Biochemist: The target is a bacterial deoxyribose-phosphate aldolase: MRDELAKYIEHTLLLPQAVESDYERLCREALEYEFHGVCVPPSRVRLACSILDGSDVRVVTVVGFPLGFQTTAAKVFEAENALAEGAQELDLVINIGLLKEGLWTAVEQEISSIVRAAERAADSGEESPVIKVIIETCYLTDKEKSTAAQIIHAAGADFVKTSTGFGPQGASVEDVALLHETVRGELRIKAAGGIRTRDHAMALVKAGAVRLGTSRGPDLIK

The starting design is a 64-residue minibinder: METFLEKFVRIVREQRAANKALARSQGLKHGLPDEEYRAAQRRYYATLRAHGLFDEDYRYIFDD

How does it sit?

Structural biologist: Its first helix lays Phe4, Leu5 and Phe8 against target Trp104, while its second helix and loops cover target Thr105, Glu108, Gln109 and Arg116. All structures and binding effects here are computed predictions, not measurements.

Biochemist: What does the first step, Arg16Leu, do?

Structural biologist: It is far inferior by the score, so the start remains our working design. In the first helix, Arg16 forms a salt bridge with target Glu119 and rests against Gly156. Leucine cannot pair with that charge, a possible cause, though the variant has no reliable modelled placement.

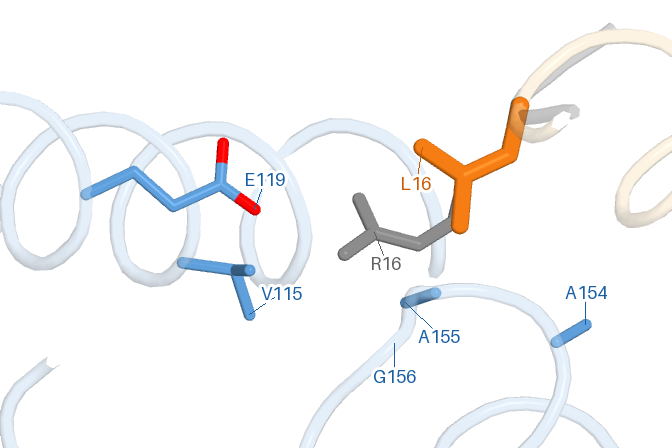
Arg16Leu near target Glu119 and Gly156, with the old side chain gray, the new one orange and target residues blue. Here and below, any dashes link polar atoms that lie close in one sampled model; only those that persist from model to model count as bonds in the text.

Biochemist: And Asp57Lys, in the binder's tail?

Structural biologist: That is superior by the score and is kept. Neither residue holds a steady target contact, but binder Leu53 gains a backbone hydrogen bond to target Thr105, which binder Phe62 now also touches. The charge reversal may resettle the tail.

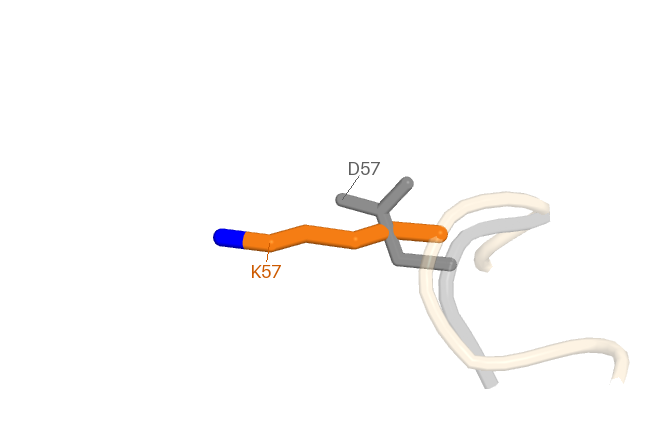
Asp57Lys, with no target residue near enough to draw.

Biochemist: What about Tyr37Trp, in the second helix?

Structural biologist: By the score it is inferior, so tyrosine stays. Either ring lies against target Arg116, and binder Tyr44 adds packing on target Glu108, so the contacts don't explain the decline.

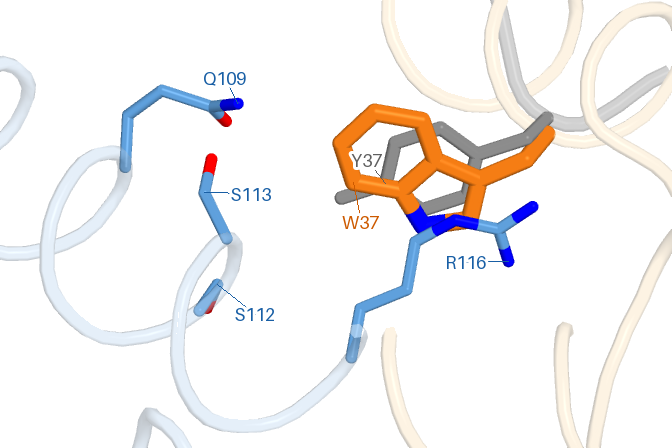
Tyr37Trp beside target Ser112 and Arg116.

Biochemist: How does Pro33Trp fare, between the helices?

Structural biologist: It is inferior by the score and is dropped. Both residues only graze target Arg116, although binder Arg16 gains a hydrogen bond to the target's Ala155 backbone. The bulky ring may suit this loop poorly.

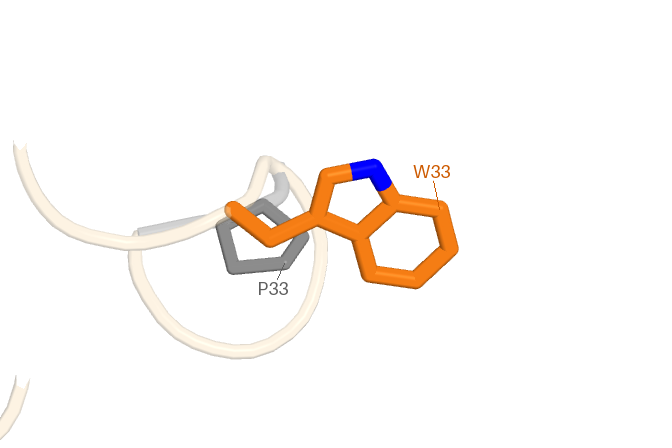
Pro33Trp, with no target residue within drawing range.

Biochemist: And Phe4Asp, in the first helix?

Structural biologist: Superior by the score, it joins the working design. Aspartate touches target Trp104, as phenylalanine does. Binder Tyr44 gains packing on target Glu108, while binder Leu53 loses its bond to target Thr105. None of this clearly explains the gain.

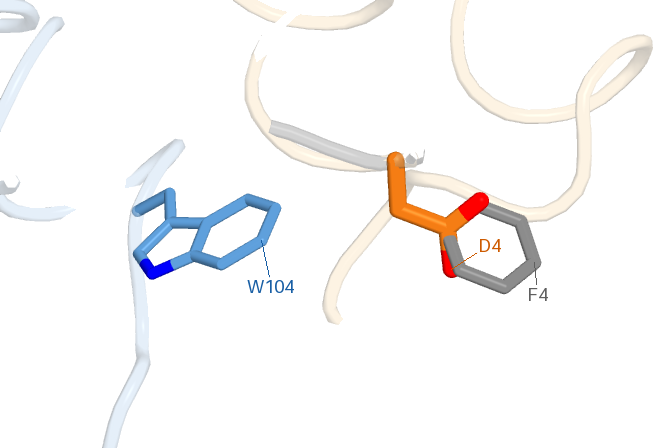
Phe4Asp beside target Trp104.

Biochemist: What does Tyr37Trp do on this background?

Structural biologist: Again it is inferior by the score and left out. The ring still meets target Arg116 and the Leu53 bond returns, but binder His30 loses its hydrogen bond to the target's Glu119 backbone. The two results suggest that tyrosine fits better.

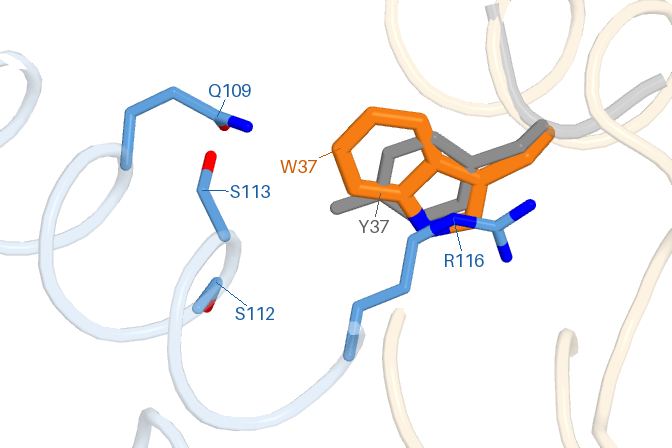
Tyr37Trp near target Gln109, Ser113 and Arg116.

Biochemist: And Pro33Ala?

Structural biologist: The score is about level, and proline stays. Alanine brushes target Arg116 just as lightly, so proline's rigid ring seems dispensable.

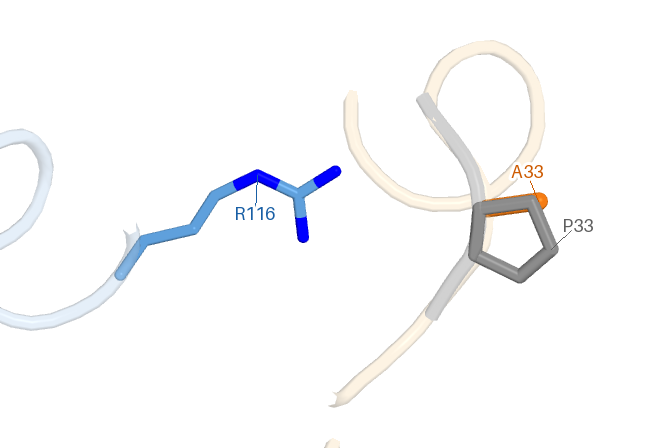
Pro33Ala beside target Arg116.

Biochemist: What comes of Tyr45Leu/Leu48Tyr, in the second helix?

Structural biologist: The pair is far inferior by the score and is discarded. Binder Tyr45 lies against target Thr105 and hydrogen-bonds to Gln109; leucine, lacking the ring and hydroxyl, holds neither. Position 48 touches Thr105 either way. Despite some new packing elsewhere, binder His30 and Gln41 also lose hydrogen bonds. Losing Tyr45 may be the main cost, but neither mutation is isolated.

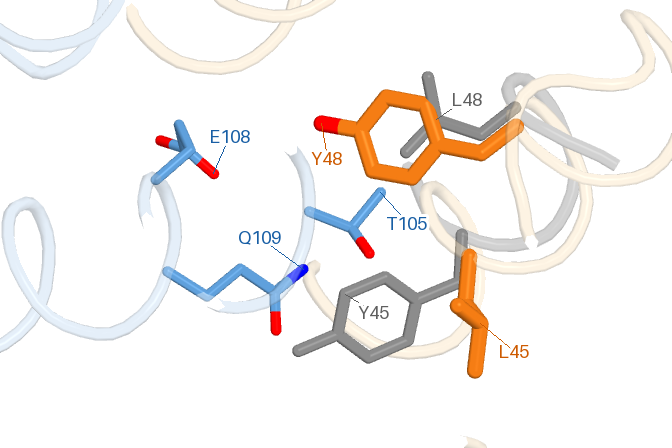
Tyr45Leu/Leu48Tyr near target Thr105, Glu108 and Gln109.

Biochemist: And Arg59Val, in the tail?

Structural biologist: This step is superior by the score and carries forward. Where arginine has no steady partner, valine nestles against target Thr105 and Ala106, small residues that plausibly suit a compact nonpolar group. Binder Tyr58 reaches target Leu98, and the binder's Tyr60 backbone bonds to target Gln109. Losses include the hydrogen bonds from binder Gln41 and Tyr58 to target Gln109 and Glu101, respectively.

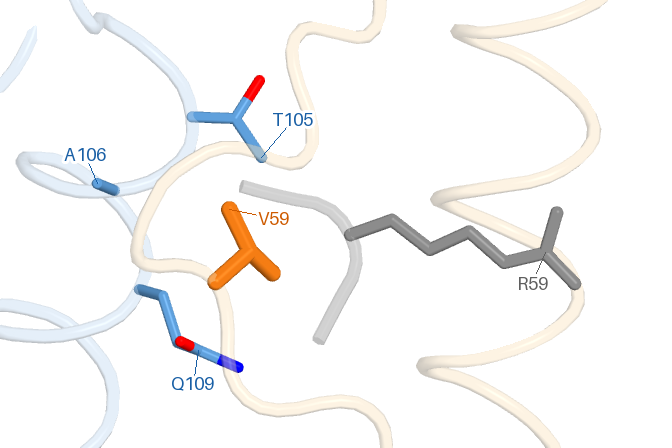
Arg59Val near target Thr105, Ala106 and Gln109, with the old binder laid onto the new pose.

Biochemist: How about Asp4Gly?

Structural biologist: It roughly ties by the score, so aspartate remains. Glycine hardly reaches target Trp104, suggesting that side-chain packing from this position matters little.

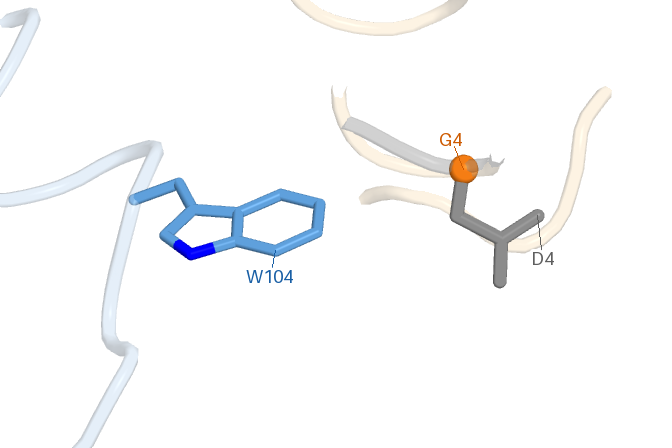
Asp4Gly beside target Trp104.

Biochemist: And Val59Ala?

Structural biologist: Alanine is inferior by the score, so valine stays. Packing on target Thr105 and Ala106 disappears, along with the Tyr60 backbone bond, although binder Phe62 picks up target Thr105 and Gln109. A lone methyl is probably too short.

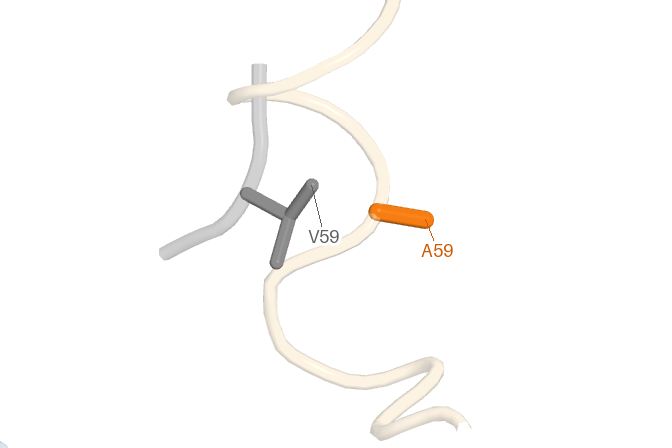
Val59Ala, with the old binder laid onto the new pose and no target residue close enough to draw.

Biochemist: What happens with His30Gly/Val59Ala?

Structural biologist: That combination is inferior by the score and is set aside. In the connecting loop, glycine gives up histidine's packing on target Glu119 and Ala122 and its hydrogen bond to the Ala122 backbone. Alanine again loses valine's contacts, and since it is unfavorable alone, glycine's share is unclear.

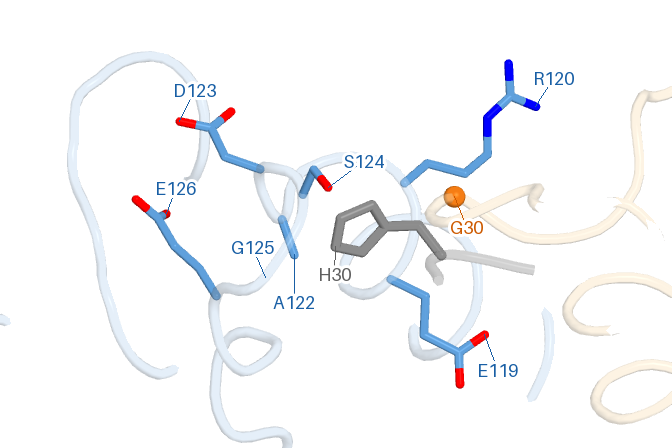
His30Gly near target Glu119, Arg120 and Ala122.

Biochemist: And Val9Glu/Lys29Thr?

Structural biologist: By the score the pair is inferior, and neither is kept. In the first helix, glutamate retains valine's contact with target Gln150, adds a hydrogen bond to it and touches Ala154. Binder loop position 29 only skims the target either way. Partly burying a charge might outweigh the new bond, but either mutation could be responsible.

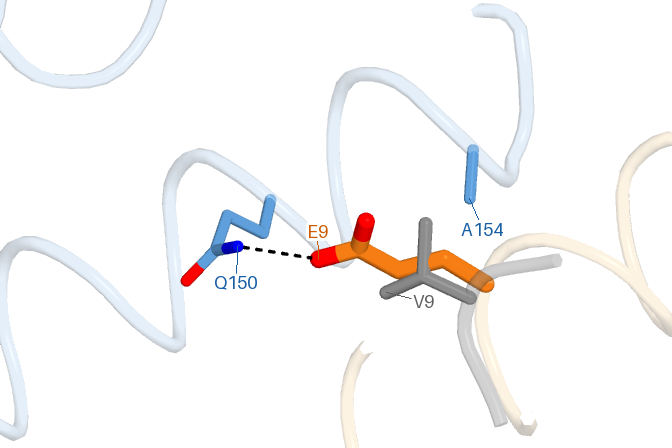
Val9Glu beside target Gln150 and Ala154.

Biochemist: What about Pro33Thr/Val59Leu?

Structural biologist: It comes out inferior by the score, leaving the working design unchanged. Threonine, like proline, scarcely meets the target. Leucine loses the hold on target Thr105 and Ala106, and the Tyr60 bond goes, though the second helix gains contacts with target Gln109. Leucine may fit poorly where valine's shorter shape sits, but its effect isn't isolated.

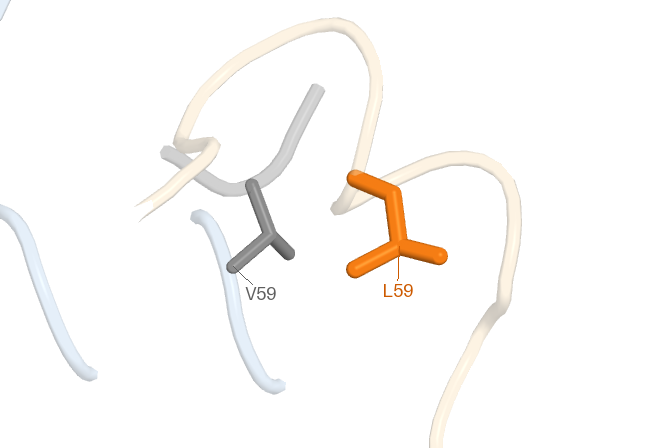
Val59Leu, with the old binder laid onto the new pose and no target residue in drawing range.

Biochemist: And Gln41Arg/Tyr44Leu, in the second helix?

Structural biologist: Together they are superior by the score and are adopted. Gln41 has no steady contact, whereas arginine forms a salt bridge with target Glu108. Leucine only brushes that glutamate, giving up Tyr44's hydrogen bond and packing. Binder Val9 gains contact with target Ala154, while binder Arg16 loses its bridge to target Glu119. A charged partner may suit Glu108 better, but the credit belongs to the pair.

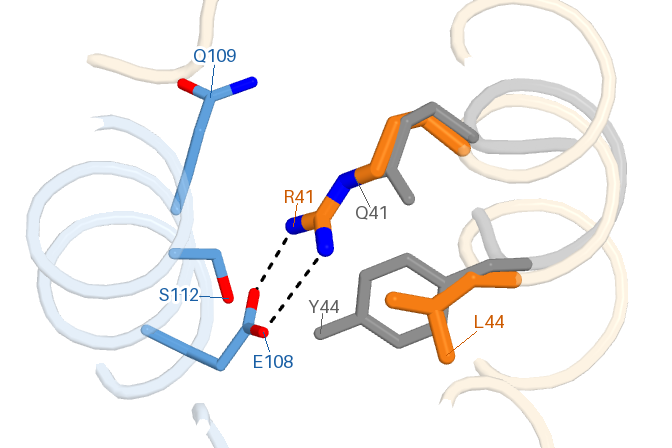
Gln41Arg/Tyr44Leu near target Glu108, Gln109 and Ser112.

Biochemist: Which design is best overall?

Structural biologist: The one carrying Phe4Asp/Gln41Arg/Tyr44Leu/Asp57Lys/Arg59Val, far superior to the start by the score and with a confidently predicted interface: METDLEKFVRIVREQRAANKALARSQGLKHGLPDEEYRAARRRLYATLRAHGLFDEKYVYIFDD

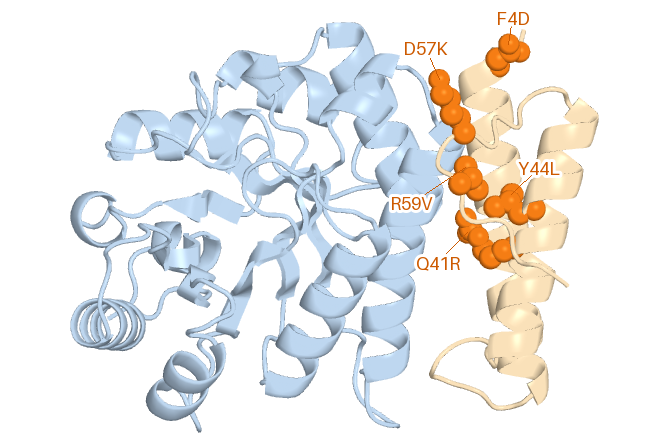
The final complex, with the target pale blue, the binder pale orange and side chains that differ from the start as orange spheres.

Biochemist: So what does this target want from a binder?

Structural biologist: The predictions favor a nonpolar first-helix face, with Leu5, Phe8, Val9 and Val12 covering the target around Trp104 and Ala154. They keep binder Arg16, even without its salt bridge, and His30 bonded to the target's Ala122 backbone.

On the second helix they favor complementary charges, Asp34 for target Arg116 and Arg120, and Arg41, accompanied by Leu44, for target Glu108. Binder Tyr37 and Tyr45 supply rings for target Arg116 and Thr105. In the tail, they prefer Lys57 to aspartate, and compact Val59 against target Thr105 and Ala106.

Binder position 4 needs no aromatic ring. The predictions disfavor leucine at 16, tryptophan at 33 or 37, alanine at 59, and the pairs Tyr45Leu/Leu48Tyr, Val9Glu/Lys29Thr and Pro33Thr/Val59Leu.